# Side-chain swaps in a nanobody designed against a YlxP-like protein

The target is a bacterial YlxP-like protein: MKNNTCIIGSLVFEIEIPDAFSLKEKRRVLNSLKTKIKNKFNVSISEIGEKDIWNRSVLAVVTVSDSRNFVDEILQKVVNFFENFAYINILSIREEIL

The starting nanobody, numbered sequentially along its chain, is: QVQLVESGGGSVQAGGSLRLSCAASGSVSSIKAMGWFRQAPGKEREGVAALTSSGVTTYYADSVKGRFTVSLDNAKNTVYLQMNSLKPEDTALYYCAANKRWIYLPPPPEDMDYWGQGTQVTVSA

Predicted structure:
Amino acid sequence: MKNNTCIIGSLVFEIEIPDAFSLKEKRRVLNSLKTKIKNKFNVSISEIGEKDIWNRSVLAVVTVSDSRNFVDEILQKVVNFFENFAYINILSIREEIL
Amino acid sequence: QVQLVESGGGSVQAGGSLRLSCAASGSVSSIKAMGWFRQAPGKEREGVAALTSSGVTTYYADSVKGRFTVSLDNAKNTVYLQMNSLKPEDTALYYCAANKRWIYLPPPPEDMDYWGQGTQVTVSA
Repeated sequence: MKNNTCIIGSLVFEIEIPDAFSLKEKRRVLNSLKTKIKNKFNVSISEIGEKDIWNRSVLAVVTVSDSRNFVDEILQKVVNFFENFAYINILSIREEIL
Repeated sequence: QVQLVESGGGSVQAGGSLRLSCAASGSVSSIKAMGWFRQAPGKEREGVAALTSSGVTTYYADSVKGRFTVSLDNAKNTVYLQMNSLKPEDTALYYCAANKRWIYLPPPPEDMDYWGQGTQVTVSA
């Protein structure tokens, strides 16, 4: 069998959205964040928790490559993007690379 | 293979200030987060302050918010803890810690990859 390298990288962010006071306001912020992330990086992104809480969210971001270095670079850029996105505070970050 | 060396501990009267330093050496480019923990006698080790390696995302325990400031000097690979308005309950052994992966902020102590040896801070009434 040929050994095909498959590196899967993931990030799980717990965030708060301090100026959201309804699910509608939360969705606006999350949709903006998701759209910008998908436009800038070859990643999948989804809300995986705290969906019914107006000022909180858990977001997962996943990427795949044959290069560990490329996965590391993409994950670092995603973290930098979240850190500079004006409408959220990051409460936690968890990284896994498989 | 990251080494962390703390300095700046000492004794001070209540209301005083200290600045702790943590110099990182070795494979420092692998560090994603750094932080400060403390342990008072008979207490569990607790997170005090932390930051991502960019310096943008910071954490402070409620007991130190407004009094302590964590910061990073990338040129020196050194993280600082500026401690102002110190109280006797801040007396503890202060540890620097670092992690190679993005993990929860504040990270649980068991998830940290590297630890310093600690520096004692003693605050007298």

Every structure here, and the effect of every swap, is a computed prediction rather than a measurement.

## Trp102 to Tyr

The first mutant swaps Trp102 to Tyr in the nanobody's CDR3 loop, and predicted affinity increases. The starting design has no dependable binding geometry, so there are no old contacts to compare.

Tyr102 lies against the target's Gln76, Val79, Ile93 and Glu95. It hydrogen bonds to Gln76, and its backbone forms hydrogen bonds with Glu95, one of them main chain to main chain. A smaller ring with a polar tip plausibly suits this partly greasy, partly polar spot between helix and strand. This mutant becomes the reference, the design that later swaps build on and are compared with.

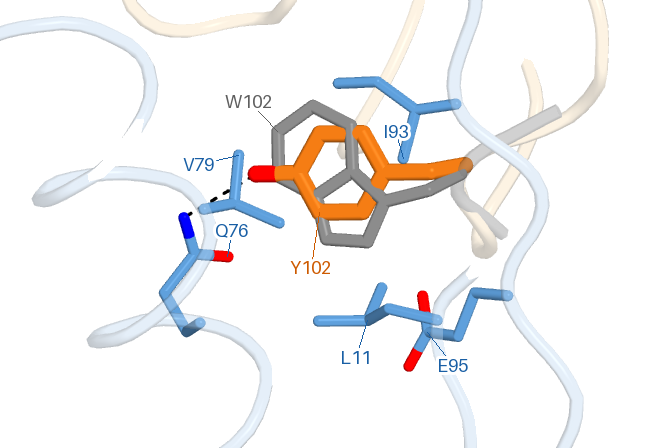
Trp102 to Tyr beside the target's Gln76, Val79, Ile93 and Glu95, with the old side chain gray, the new one orange and target residues blue. Only one of the repeated predictions is pictured each time, with dashes for its possible hydrogen bonds; the text counts only contacts that most of the models share.

## Arg101 to Asp and Ile103 to Leu

Swapping Arg101 to Asp and Ile103 to Leu, both in CDR3, sharply decreases predicted affinity. In the reference, Arg101 makes salt bridges with the target's Asp72 and Glu95, while Ile103 pairs its backbone with that of target Ile93.

The mutant has no reliable placement. Putting a negative charge beside two acidic residues is the likelier culprit, though the leucine may contribute. Neither swap is kept.

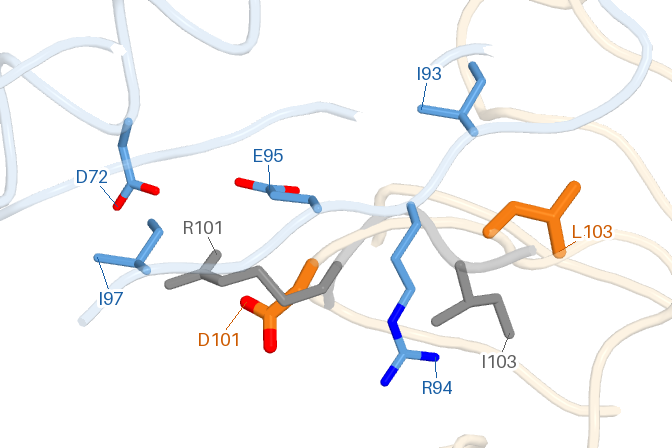
Arg101 to Asp and Ile103 to Leu, laid onto the reference pose near target Asp72, Ile93 and Glu95.

## Ser54 to Asn

With Ser54 to Asn in CDR2, predicted affinity decreases steeply. The serine hydroxyl hydrogen bonds to Glu83 on the target's helix, whereas the mutant finds no convincing way to dock. Asparagine can donate hydrogen bonds too, but its longer side chain may not fit the spacing. Ser54 stays.

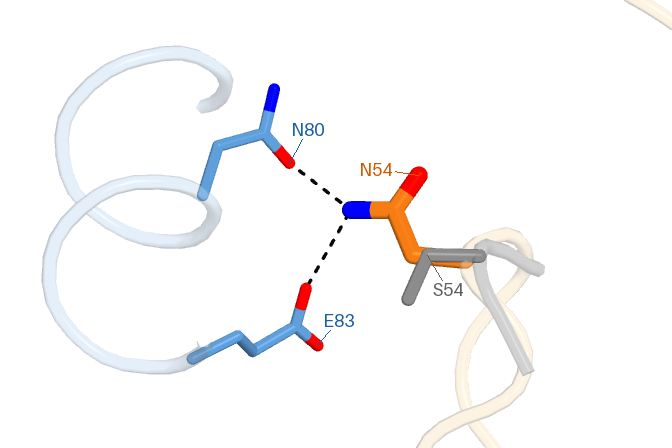
Ser54 to Asn beside target Asn80 and Glu83.

## Thr52 to His and Arg101 to Lys

This mutant combines Thr52 to His in CDR2 with Arg101 to Lys in CDR3, and the result is a large decrease in predicted affinity. Thr52 is another hydrogen bond donor to the target's Glu83, and Arg101 bridges target Asp72 and Glu95.

The mutant's position is too uncertain to read contacts from. Histidine may be too bulky, or lysine may keep the charge without spanning both acids as arginine does. Both swaps are dropped.

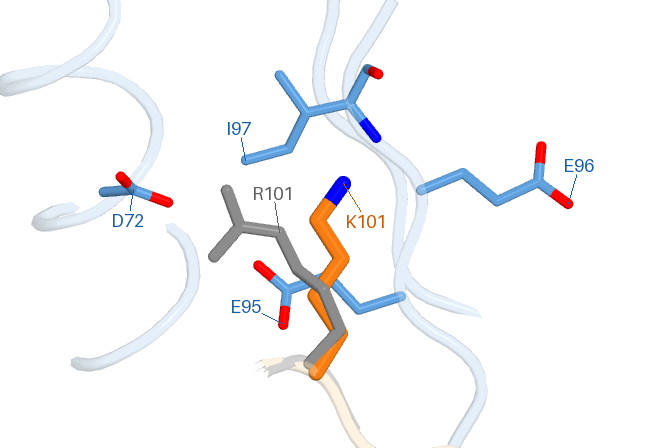
Arg101 to Lys, laid onto the reference pose near target Asp72, Glu95 and Ile97.

## Lys32 to Arg and Leu105 to Phe

Lys32 to Arg in CDR1, together with Leu105 to Phe in CDR3, increases predicted affinity. Lys32 had a salt bridge with the target's Glu95, while Arg32 instead rests on target Gln76 and hydrogen bonds to it. Leu105 only grazed target Leu91 and Ser92, and Phe105 has no consistent contact.

Elsewhere, the nanobody's Arg101 loses its salt bridges and Tyr102 its hydrogen bond to Gln76. The contacts do not explain the gain, and neither swap can claim it alone. Both enter the reference.

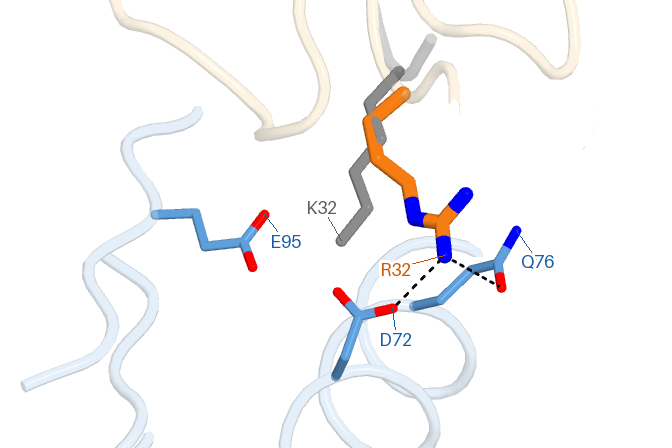
Lys32 to Arg near target Asp72, Gln76 and Glu95.

## Thr52 to Lys and Tyr104 to Asn

Predicted affinity decreases heavily when Thr52 to Lys in CDR2 is paired with Tyr104 to Asn in CDR3. In the reference, Thr52 hydrogen bonds to the target's Glu83. Tyr104 leans on target Arg94 and shares a backbone hydrogen bond with Ile93.

No trustworthy complex emerges. Lysine looks like a natural partner for glutamate, but it may be too long for a place that threonine fills, and the asparagine could also be responsible. The reference is unchanged.

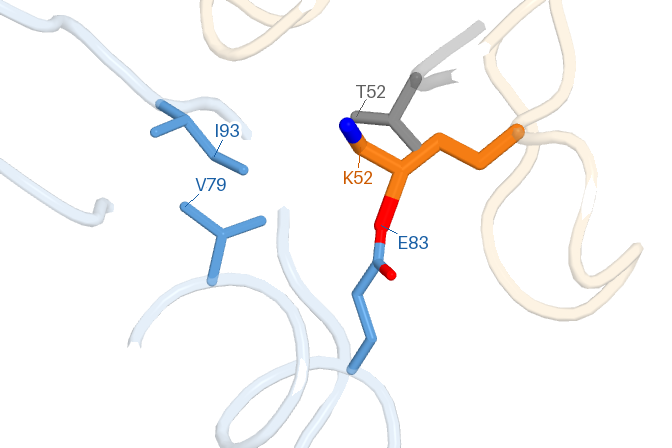
Thr52 to Lys near target Val79, Glu83 and Ile93.

## Ser54 to Tyr and Tyr102 to Leu

Next come Ser54 to Tyr in CDR2 and Tyr102 to Leu in CDR3, and predicted affinity decreases by a wide margin. Ser54 had bonded to the target's Glu83, and Tyr102 had covered target Val79, Ile93 and Glu95.

The mutant does not settle into a clear pose. Tyrosine at 54 keeps a hydroxyl but holds it much farther out, while leucine at 102 gives up the flat aromatic face. Either could be costly, and neither is retained.

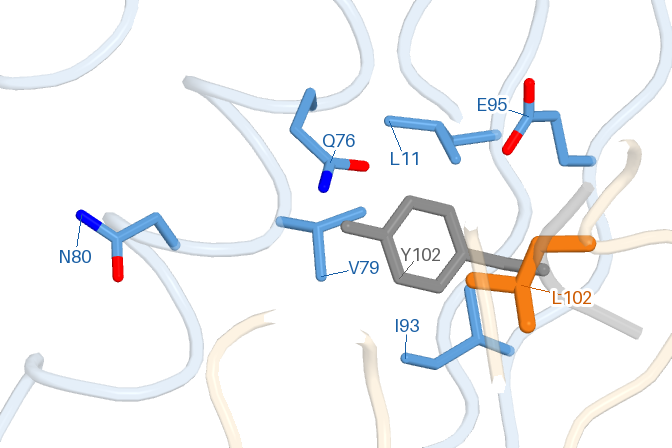
Tyr102 to Leu among target Gln76, Val79, Ile93 and Glu95.

## Arg101 to Tyr

On its own, Arg101 to Tyr in CDR3 decreases predicted affinity. In the current reference, Arg101 touches the target's Glu95 and sits near the like-charged target Arg68. Tyr101 removes that repulsion, hydrogen bonds to Arg68, and lies against Glu95 and Ile97.

Those contacts look better, so they do not account for the outcome. Perhaps a positive charge near the target's acids helps even without a direct salt bridge. Arg101 remains.

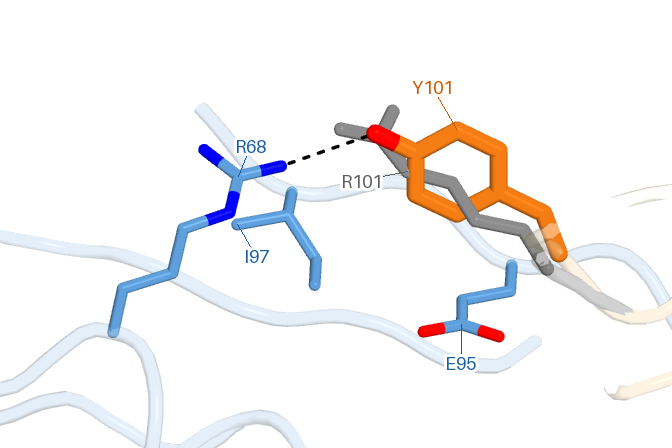
Arg101 to Tyr beside target Arg68, Glu95 and Ile97.

## Val56 to Thr

Swapping Val56 to Thr in CDR2 brings a decrease in predicted affinity. Both side chains rest against the target's Glu83, so the contacts offer no clear reason. Threonine has nearly valine's shape, with a hydroxyl replacing a methyl, and that hydroxyl may lose contact with water without finding a new partner. The valine is kept.

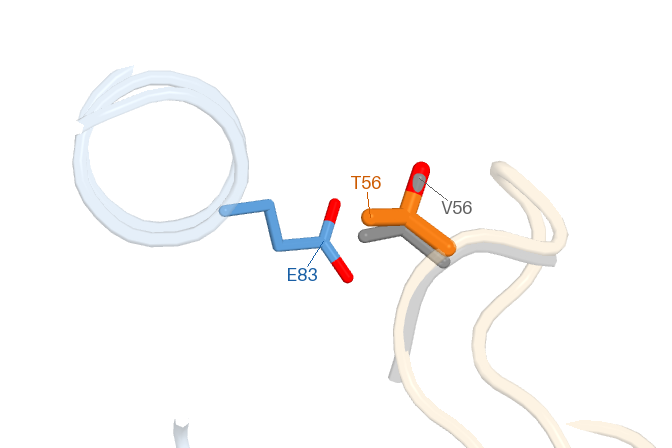
Val56 to Thr next to target Glu83.

## Val56 to Lys and Tyr102 to Asn

Predicted affinity decreases with Val56 to Lys in CDR2 and Tyr102 to Asn in CDR3. Lys56 keeps valine's contact with the target's Glu83 and adds a hydrogen bond to target Asn84. The nanobody's Phe105 also comes to rest on target Ser92.

Asn102, however, only touches Glu95, having lost tyrosine's packing on Val79 and Ile93 and its backbone hydrogen bonds. That loss probably outweighs the additions, although the swaps are not tested apart. Neither is carried forward.

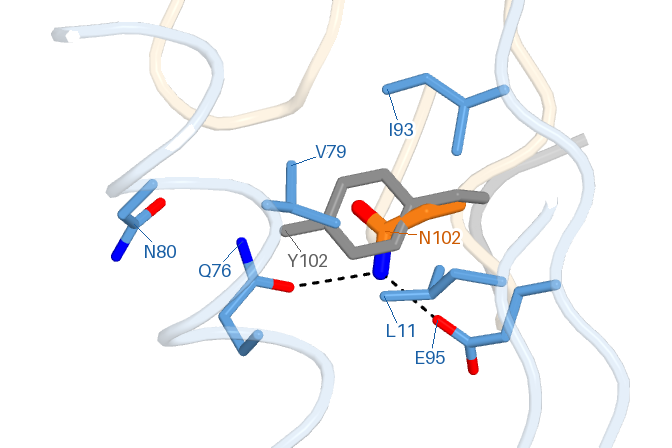
Tyr102 to Asn near target Val79, Ile93 and Glu95.

## Tyr59 to Leu and Tyr102 to Glu

For Tyr59 to Leu in CDR2 plus Tyr102 to Glu in CDR3, the decrease in predicted affinity is large. Tyr59 had lain against the target's Ser92, and Tyr102 against target Val79, Ile93 and Glu95.

The mutant has no well-defined binding mode. Glutamate would bring a negative charge up to two hydrophobic side chains and another acid, a likely mismatch, though leucine's share is unknown. Both tyrosines stay.

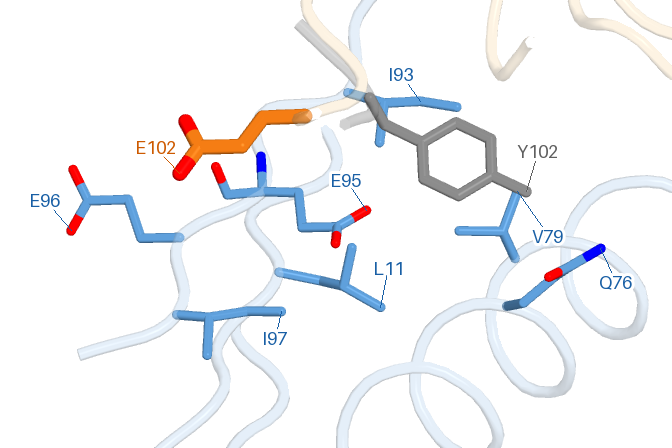
Tyr102 to Glu near target Val79, Ile93 and Glu95.

## Tyr104 to Gly and Met112 to Ile

Two CDR3 swaps, Tyr104 to Gly and Met112 to Ile, greatly increase predicted affinity. Gly104 gives up tyrosine's contact with the target's Arg94 but keeps the backbone hydrogen bond to target Ile93. Neither residue at 112 makes lasting contact with the target.

The gains appear nearby: the nanobody's Arg101 recovers its salt bridges with Asp72 and Glu95, and Tyr102 its hydrogen bond to Gln76. Glycine's small size and flexibility may let the loop seat better, or Ile112 may reshape it indirectly. The pair joins the reference.

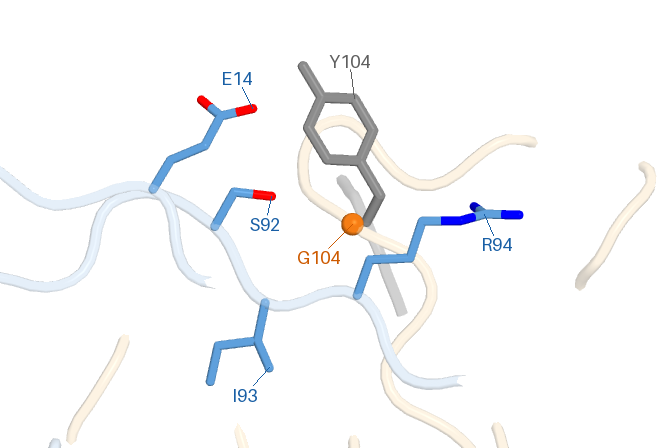
Tyr104 to Gly beside target Ser92, Ile93 and Arg94.

## Val28 to Ile and Asn99 to Ser

Val28 to Ile in CDR1 and Asn99 to Ser in CDR3 leave predicted affinity about the same. Neither position consistently touches the target, before or after.

Other contacts shift. The nanobody's Tyr59 gains packing on target Ser92 and a hydrogen bond to the Ile93 backbone. Meanwhile, its Arg32 loses links it has in the current reference to Glu95 and the Asp72 backbone, and Arg101 loses its bridge to Asp72. These changes may roughly cancel, and the reference stands.

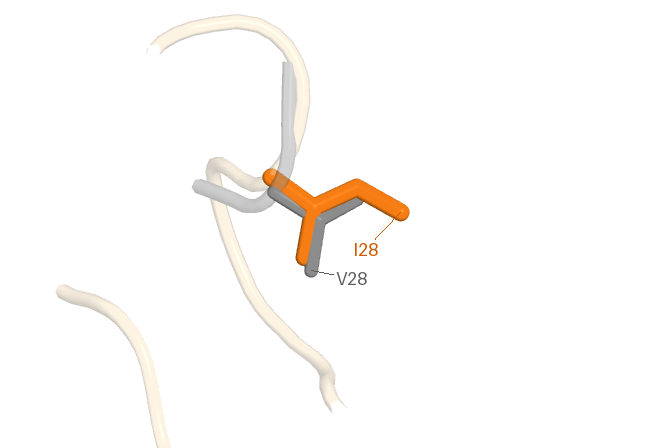
Val28 to Ile, with no target residue close enough to draw.

## Val56 to Thr and Thr57 to Ile

When Val56 to Thr is combined with Thr57 to Ile in CDR2, predicted affinity decreases sharply. In the reference, Val56 rests on the target's Glu83, while Thr57 hydrogen bonds to it and touches target Ile90.

The mutant cannot be placed with any certainty. Thr56 alone was already unfavorable in an earlier reference, and isoleucine at 57 removes a hydroxyl that serves Glu83, which probably adds to the damage. Both swaps are discarded.

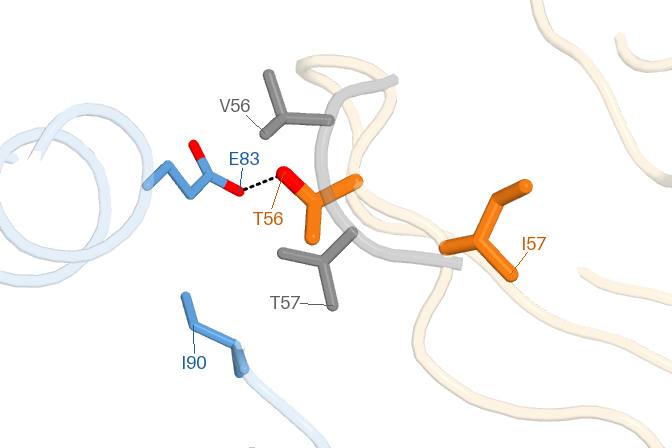
Val56 to Thr and Thr57 to Ile near target Glu83 and Ile90.

## Val56 to Ile and Phe105 to Gly

Pairing Val56 to Ile in CDR2 with Phe105 to Gly in CDR3 decreases predicted affinity. Ile56 meets the target's Glu83 as valine does. In this reference, Phe105 lies on target Ser92 and hydrogen bonds to it through the backbone, whereas Gly105 only brushes it.

The nanobody's Tyr59 picks up contact with Ser92, but Tyr102 loses touch with target Arg94. A looser hold on the strand is a plausible cause, though the extra bulk at 56 may matter too. The reference holds.

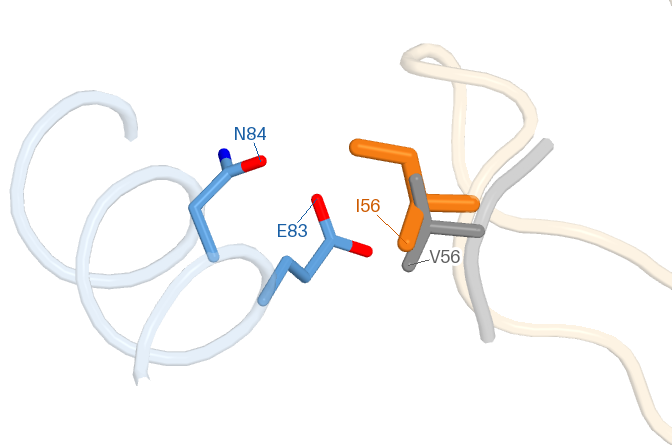
Val56 to Ile beside target Glu83 and Asn84.

## Ser54 to Gly and Phe105 to His

Ser54 to Gly in CDR2 and Phe105 to His in CDR3 produce a large decrease in predicted affinity. Lacking a hydroxyl, Gly54 loses the hydrogen bond to the target's Glu83 and scarcely reaches it. His105 still lies on target Ser92, but without the backbone hydrogen bond.

The nanobody's Thr57 also lets go of Glu83 and Ile90, and Tyr102 loses its bond to Gln76. The pattern suggests that these contacts support one another, though either swap could start the unraveling. Neither is adopted.

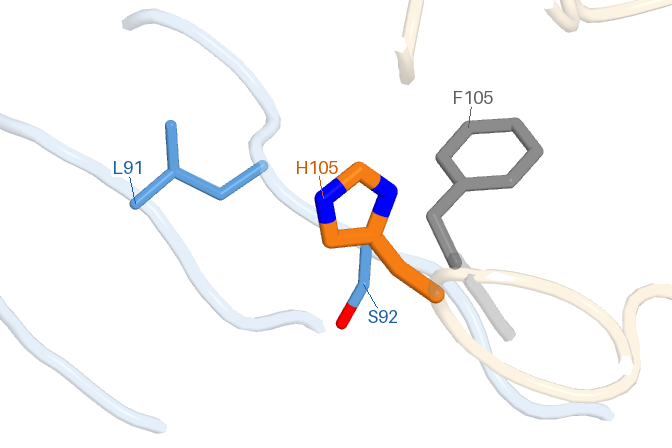
Phe105 to His beside target Leu91 and Ser92.

## What this target wants from a binder

The best design carries Lys32 to Arg, Trp102 to Tyr, Tyr104 to Gly, Leu105 to Phe and Met112 to Ile. Its interface is confidently modelled, and its predicted affinity is far above that of the start.

Its sequence is: QVQLVESGGGSVQAGGSLRLSCAASGSVSSIRAMGWFRQAPGKEREGVAALTSSGVTTYYADSVKGRFTVSLDNAKNTVYLQMNSLKPEDTALYYCAANKRYIGFPPPPEDIDYWGQGTQVTVSA

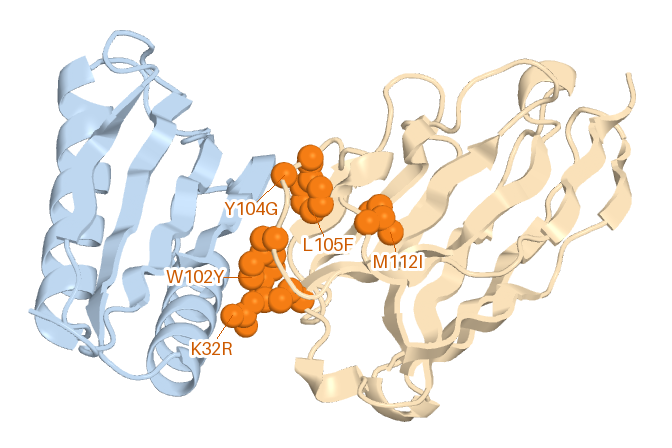
The final complex, with the target pale blue, the nanobody pale orange and side chains that differ from the start as orange spheres.

The predictions favor a CDR3 that runs along the target's strand from Ser92 to Glu95, held by backbone hydrogen bonds from binder positions 102, 104 and 105. Tyrosine at 102 is the centerpiece, covering target Val79 and Ile93 and bonding to Gln76. Glycine at 104 and phenylalanine at 105 suit this arrangement, although each arrived with a second swap.

They also favor arginines at binder positions 32 and 101, facing the target's Asp72 and Glu95, with Arg32 also reaching Gln76. Around target Glu83, the preference is for short hydroxyl side chains, the binder's Thr52, Ser54 and Thr57, with a compact, nonpolar Val56 alongside.

The predictions argue against enlarging those small side chains or stripping their hydroxyls, removing the positive charge at 101, replacing the tyrosine at 102, and bringing acidic residues near the target's Asp72 and Glu95.